# Side-chain replacements in a minibinder against a nuclear transport factor 2 family protein

The target, a nuclear transport factor 2 family protein from a Flavobacterium species: MNKLKKIPLLSSLFFLVLIGCNNNDDKNSSQNSDEIALLSQETKKVVEHHLEAFIQGDVDKTLEDYTDDSVLISEGINEQGYVKGLAQIRANFENVYANYFPPTTTNFTLETMTVSGETAHITWTSATTDYTTDTFVVRNGKIVAQTFAAKYKQ

The starting minibinder, 94 residues long: SLAVFANVDKEKGVATLTAVPPDDNRIDAELTAENVKEAFEKFGEDDDDELVDYIKKYSKSADAQGQEFTDEEKKLIRKAFNKMYKAFFGDDDN

Modelled complex:
């Protein structure tokens, strides 16, 4: 455990009477942890907005989180293995919501979400998939890169 | 580069082909199984220009008619089209 908690509280109930404690605060560590936590919070908000739009099958809302520089990478998405920019990402999600994950039948279940700084990873299941995963890279409130993979039910 | 998506609904006998360049001029074509069979028979493997023109006739996008594609992009459209044909008329593999 690199315990991210420092205890000015005393777990250190011993505070009370013990003297000779080290006051060595790791200020640089604390500042770095605060910065990662802030970035993680921002990343989480963008991913949660994306998941809300996905559950609704709302293409316009989905596109709010992308830019013309965004890349979505997935084996089988097309022959190149990726789409780039708003026009192609829009066409991808129109196809997804019509043909692969319609909002009325998908039965989305989030299994895990892990966020560290600008990067998030989710795993989820659905009516048609046993295991589904995405990785997101978020910058300036936008998804700049995303991967997708699924194991479809037989 | 061009992104191409092809989907087949065998139950309804309808397929869609969507071709999206980086710009807004896209094809969104809806084709019946009979359309796909006719185009395959008429245009063979060497008539990519004619195949693309045929698919454009079934596009909902008004701008599709003016869209020019490179030879490489036409081959991507041909590959997606051939996948649609195989989905309707191909034999099951073991």
């Amino acid at each position: 455990m690199n315990k991210l908690k420092k205890i000015p509280l005393l777990s250190s109930l011993f505070f009370l009477v013990l003297i000779g404690c080290n006051n060595n605060d790791d200020k640089n560590s604390s500042q770095n942890s605060d910065e990662i936590a802030l970035l993680s919070q921002e990343t989480k908000k963008v991913v949660e907005h994306h998941l809300e739009a996905f559950i609704q099958g709302d293409v316009d809302k989905t596109l709010e989180d992308y830019t013309d520089d965004s890349v979505l990478i997935s084996e089988g998405i097309n022959e190149q293995g990726y789409v780039k920019g708003l026009a192609q990402i829009r066409a991808n999600f129109e196809n997804v919501y019509a043909n692969y994950f319609p909002p009325t039948t998908t039965n989305f279940t989030l299994e895990t979400m892990t966020v560290s700084g600008e990067t998030a990873h989710i795993t989820w299941t659905s009516a048609t998939t046993d295991y589904t995963t995405d990785t997101f890279v978020v910058r300036n409130g936008k998804i700049v890169a995303q991967t997708f993979a699924a194991k479809y039910k037989q | 580069s061009l992104a191409v998506f092809a989907n087949v609904d065998k139950e309804k006998g309808v397929a869609t082909l969507t071709a999206v360049p980086p710009d807004d001029n896209r094809i969104d074509a809806e084709l019946t199984a009979e359309n796909v069979k006719e185009a395959f028979e008429k245009f063979g493997e060497d008539d990519d220009d004619e195949l693309v023109d045929y698919i454009k006739k079934y596009s909902k996008s008004a701008d599709a008619q003016g869209q020019e594609f490179t030879d490489e992009e036409k081959k991507l459209i041909r590959k997606a089209f051939n996948k649609m044909y195989k989905a309707f008329f191909g034999d099951d593999d073991n």

The site spans a target loop (I77 to Q80), the following strand and a helical face (A87 to Y100). The binder meets it with its N-terminus, three strands and third helix.

All structures and binding effects here come from evaluating computer-built complexes, not from measurement. Each candidate is made from, and compared with, the working design, the best sequence so far.

## R26Q and L76F

R26Q with L76F is predicted to be deleterious. In the working design, binder R26 on the third strand forms a salt bridge with target E94, and L76 on the third helix rests against target E79. The candidate has no reliable modelled pose, so the lost charge and added bulk are only possible causes.

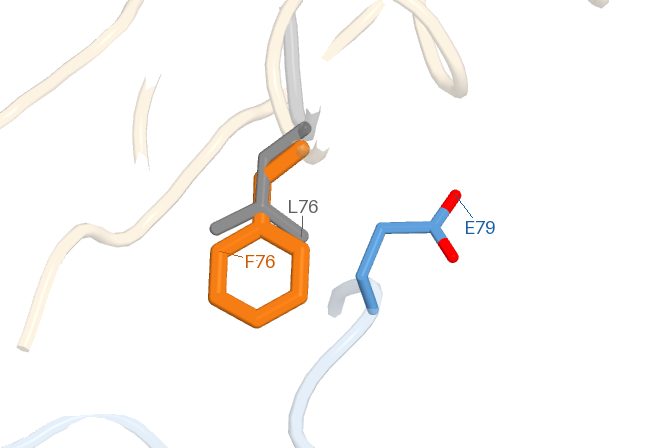
L76F beside target E79, with the old side chain gray, the new one orange and the target residue blue. Throughout, dashed lines are the polar contacts of just the one model drawn; the discussion ignores those that don't recur across predictions.

## N7S and K79R

The candidate with N7S and K79R ranks lower. Binder N7, on the first strand, hydrogen-bonds to target N95 and touches N99, while third-helix K79 lies against target E79. Serine may be too short to substitute, but the new complex is too uncertain to tell.

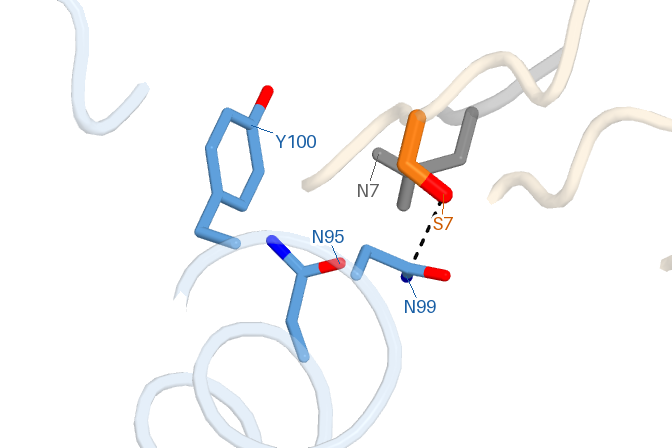
N7S with target N95, N99 and Y100.

## A3K and P22D

With A3K and P22D, computed binding goes down sharply. Binder A3, on the first strand, sits against target Q88, and loop residue P22 grazes target A87 and Q88. Lysine might crowd the space alanine fits, though no dependable pose confirms this.

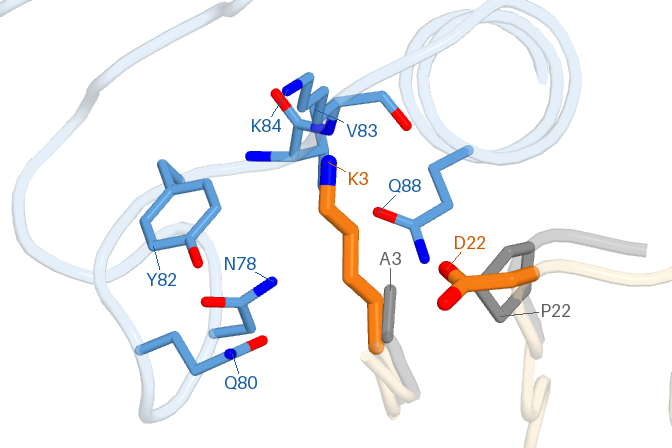
A3K and P22D laid onto the working design's pose, with target residues including Q80, K84 and Q88.

## F5S and K79R

F5S with K79R greatly decreases predicted affinity. Binder F5, on the first strand, lays its ring against target V83, A91 and N92. The candidate cannot be placed confidently, but losing that ring seems a likelier cause than swapping one positive side chain for another beside target E79.

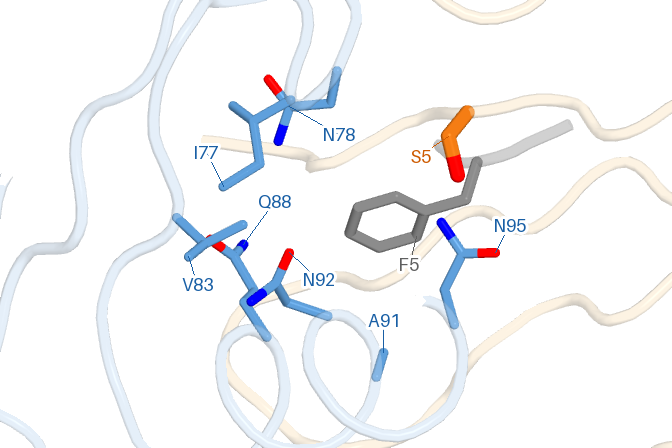
F5S among target residues including V83, A91 and N92.

## F5H and N7I

Combining F5H and N7I is predicted to be strongly deleterious. Histidine offers a smaller, more polar ring, and the isoleucine side chain cannot hydrogen-bond to target N95. Either could weaken the first strand's modelled hold, and the pose is unresolved.

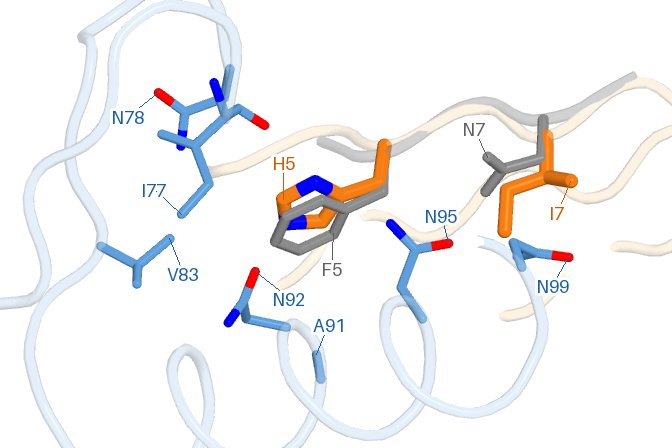
F5H and N7I overlaid on the working design's pose, near target A91, N92, N95 and N99.

## L2K and N7D

The L2K and N7D candidate ranks far lower. Binder L2, in the N-terminal loop, only brushes target Q80 and Q88. Aspartate at position 7 removes a hydrogen-bond donor facing target N95, but without a trustworthy pose the cause stays open.

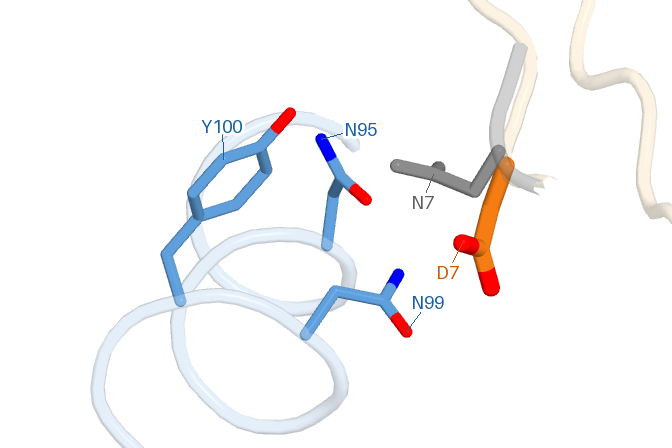
N7D overlaid on the working design's pose, with target N95, N99 and Y100.

## P21S and P22E

With P21S and P22E, predicted affinity increases greatly. Binder position 21, on the second strand, skims target A87 and Q88 both before and after. Binder E22, however, now lies against target K84, whose positive charge plausibly suits it, although no salt bridge appears.

The binder's N-terminus also gains: S1 contacts target Y82 and adds a hydrogen bond to target Q88, and the L2 backbone bonds to target Q80. Removing adjacent prolines may let the chain settle better, but neither replacement is tested alone. Both enter the working design.

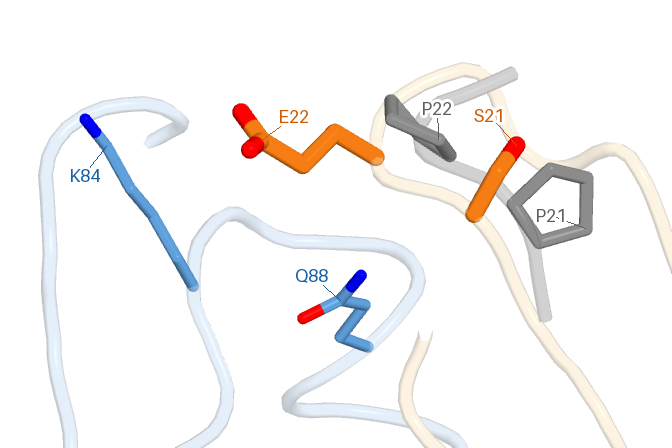
P21S and P22E with target K84 and Q88.

## E22L and R26N

E22L with R26N sends computed binding steeply down. Leucine still touches target K84 but offers no complementary charge, and asparagine loses the salt bridge to target E94. Other contacts shift, with binder S1 leaving target Y82 and D24 leaving target A87. The result suggests that charge matters at one or both positions.

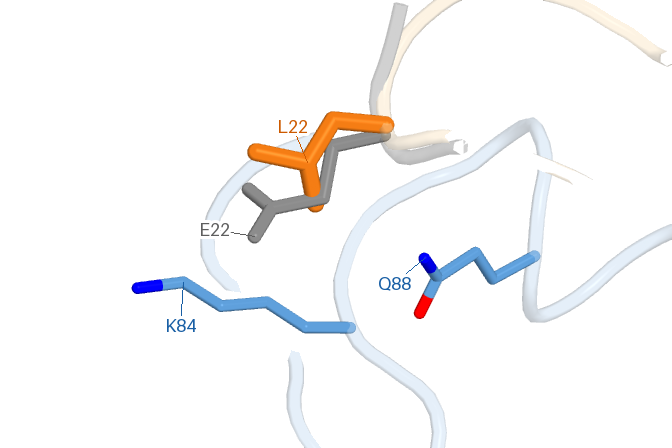
E22L with target K84 and Q88.

## V36I and G66K

V36I with G66K is predicted to be beneficial. Neither binder position, 36 in the first helix or 66 in a loop, holds a steady target contact before or after. Binder A80 newly meets target E79, so the effect may be indirect. Both replacements are carried forward.

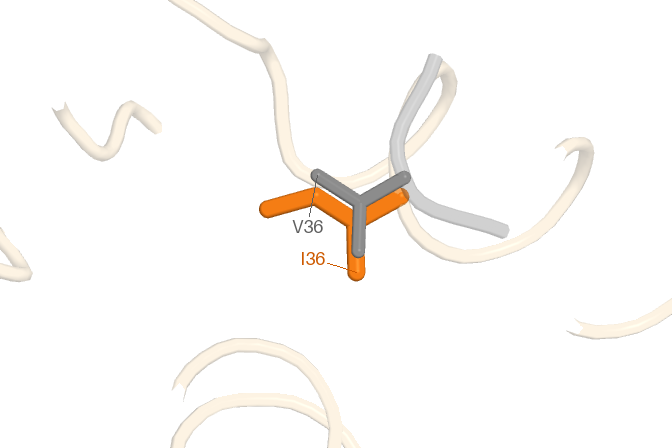
V36I, with no target residue close enough to draw.

## D28V and N35E

D28V with N35E is predicted to be about neutral. These binder positions, on the third strand and first helix, stay off the interface. Binder N7 gains a hydrogen bond to target N99 without evident benefit, and the working design is unchanged.

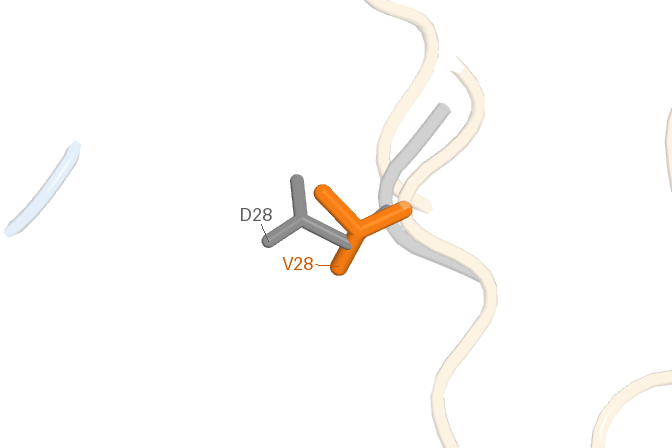
D28V, with no target residue within drawing range.

## D28V and A39G

Pairing D28V with A39G greatly decreases predicted affinity. Neither position engages the target, though binder A80 leaves target E79 and N7 again bonds to target N99. Since D28V is tolerated alongside N35E, suspicion falls on A39G: flexible glycine may destabilize the first helix.

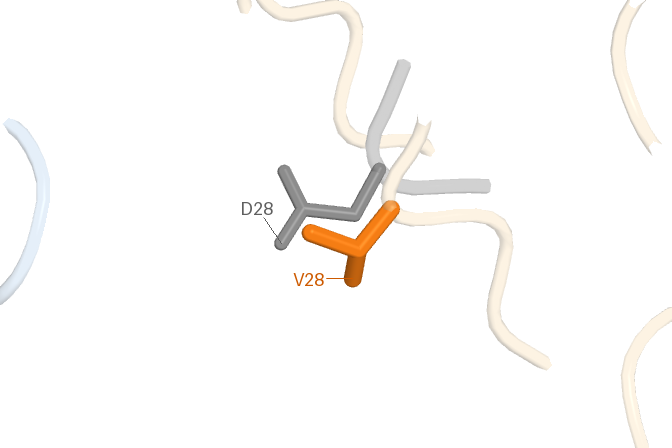
D28V in this candidate, with no target residue near enough to show.

## N7D and E68D

The candidate carrying N7D and E68D ranks lower. Binder D7 loses the hydrogen bond to target N95 and only grazes target N95, N99 and Y100. Binder loop position 68 makes no lasting contact either way, which points to the lost amide.

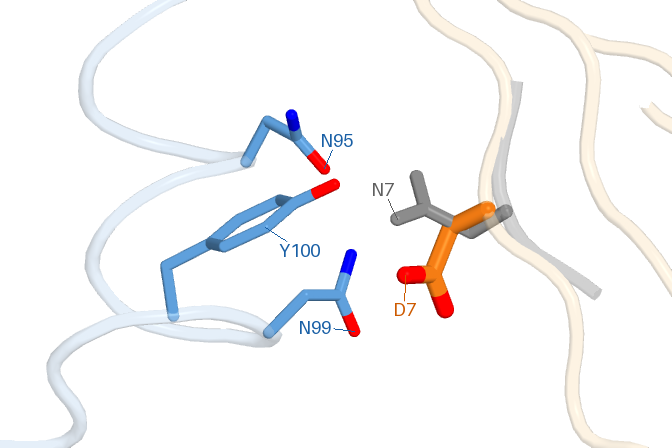
N7D beside target N95, N99 and Y100.

## N7D and A80R

With N7D and A80R, computed binding goes down. Binder R80, on the third helix, adds a salt bridge to target E79, but binder K83 stops packing there and L76 leaves target Q80. Binder D7 touches target N99 without bonding to N95, and F5 loses target N78. A new salt bridge need not outweigh the losses that accompany it.

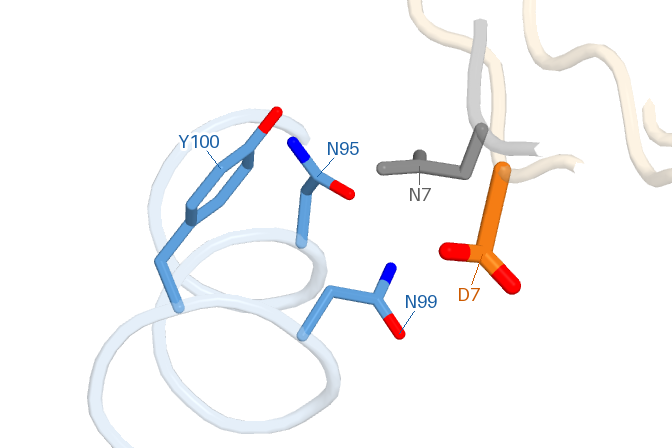
N7D in this candidate, with target N95, N99 and Y100.

## F5Y and K79D

F5Y with K79D is predicted to be strongly deleterious. Binder F5 by now reaches target I77 and N78 as well as A91, N92 and N95, whereas tyrosine keeps only the helical contacts. Binder D79 puts a negative charge beside target E79, and binder L76 and A80 lose their hold on that loop. Repulsion and a poorly accommodated hydroxyl may both contribute.

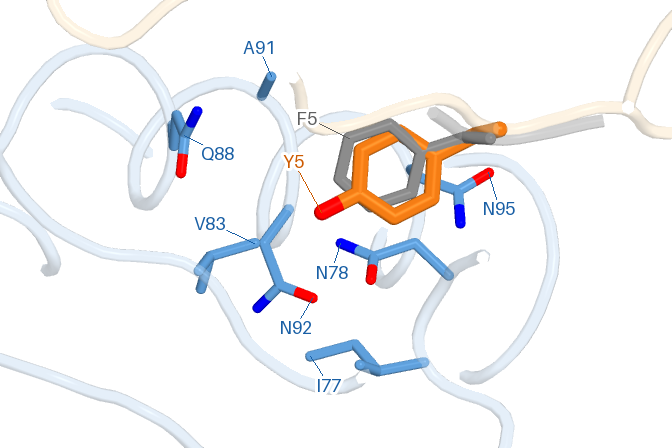
F5Y among target residues including I77, N78, A91, N92 and N95.

## S1D and S61N

S1D with S61N ranks far lower. Binder D1 keeps the backbone hydrogen bond to target Q88 but trades serine's side-chain bond there for one to target Y82. Binder loop position 61 stays off the interface, so this trade, or the added charge, is the likelier cause.

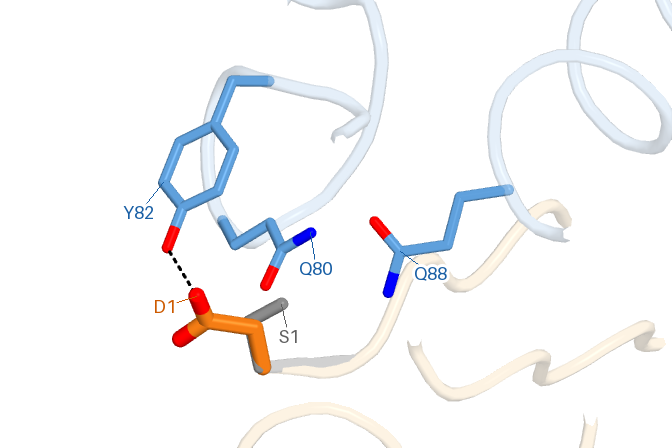
S1D with target Q80, Y82 and Q88.

## E22R and R26Y

With E22R and R26Y, predicted affinity decreases sharply. Binder R22 forms a salt bridge with target D68 and bonds to its backbone, but brings positive charge close to target K84. Binder Y26 gives up the bridge to target E94, and the N-terminus loses contacts with target Q80, Y82 and Q88. These costs apparently exceed the gain.

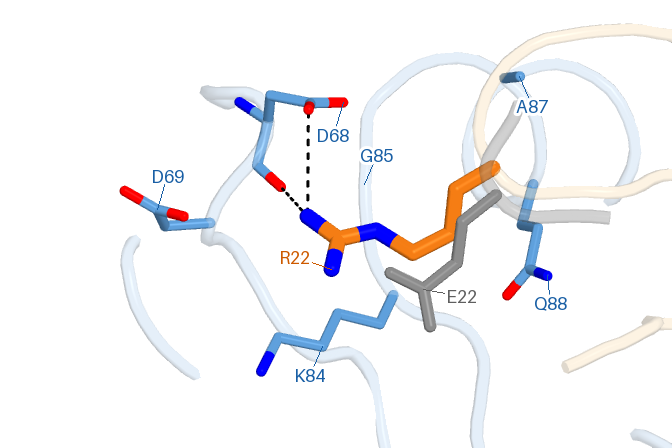
E22R among target residues including D68 and K84.

## S1D and E22A

S1D with E22A takes computed binding far down. Binder D1 again swaps a hydrogen bond from target Q88 to Y82, while A22 leaves target K84 and only brushes Q88. Binder L76 and A80 also lose target Q80 and E79, respectively. Both S1D candidates fare poorly, which suggests a preference for serine without isolating it.

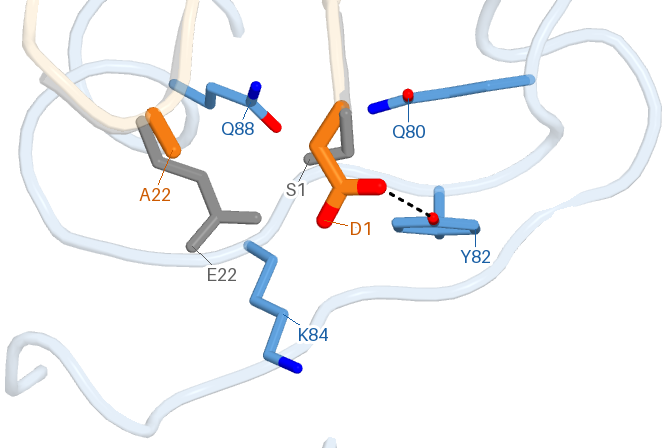
S1D and E22A with target Q80, Y82, K84 and Q88.

## The final design

The best design carries P21S, P22E, V36I and G66K. It ranks far higher than the start, and its interface is predicted with confidence.

Final sequence: SLAVFANVDKEKGVATLTAVSEDDNRIDAELTAENIKEAFEKFGEDDDDELVDYIKKYSKSADAQKQEFTDEEKKLIRKAFNKMYKAFFGDDDN

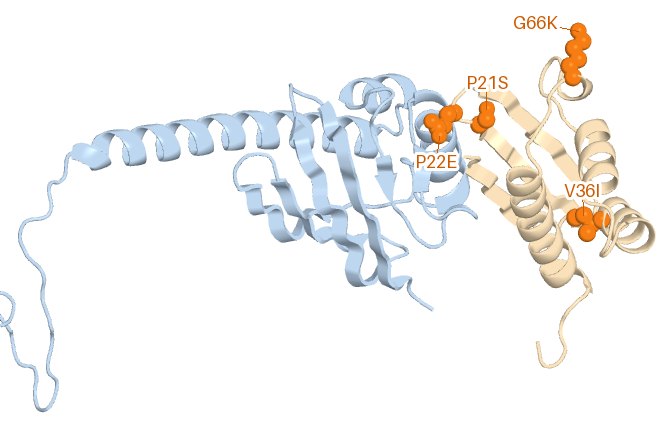
The final complex, with the target pale blue, the binder pale orange and side chains that differ from the start as orange spheres.

## What this target wants from a binder

Because replacements come in pairs, preferences at single positions are inferences. Along the target's helical face, the predictions favor serine at binder position 1 and a small residue at 3 beside target Q88, phenylalanine at 5 spanning helix and loop, and asparagine at 7 bonding to target N95. Binder V20 and D24 add packing around target A87, while the backbones of L2 and V4 bond to the target loop.

They also favor complementary charges: glutamate at 22, following serine at 21, against target K84, arginine at 26 against target E94, and lysines at 79 and 83 around target E79, supported by binder L76 and A80. Away from the interface, binder I36 and K66 are favored as a pair.

The predictions disfavor like charges beside target E79 or K84, smaller or more polar residues at binder position 5, aspartate at 1 or 7, and glycine at 39 in the first helix.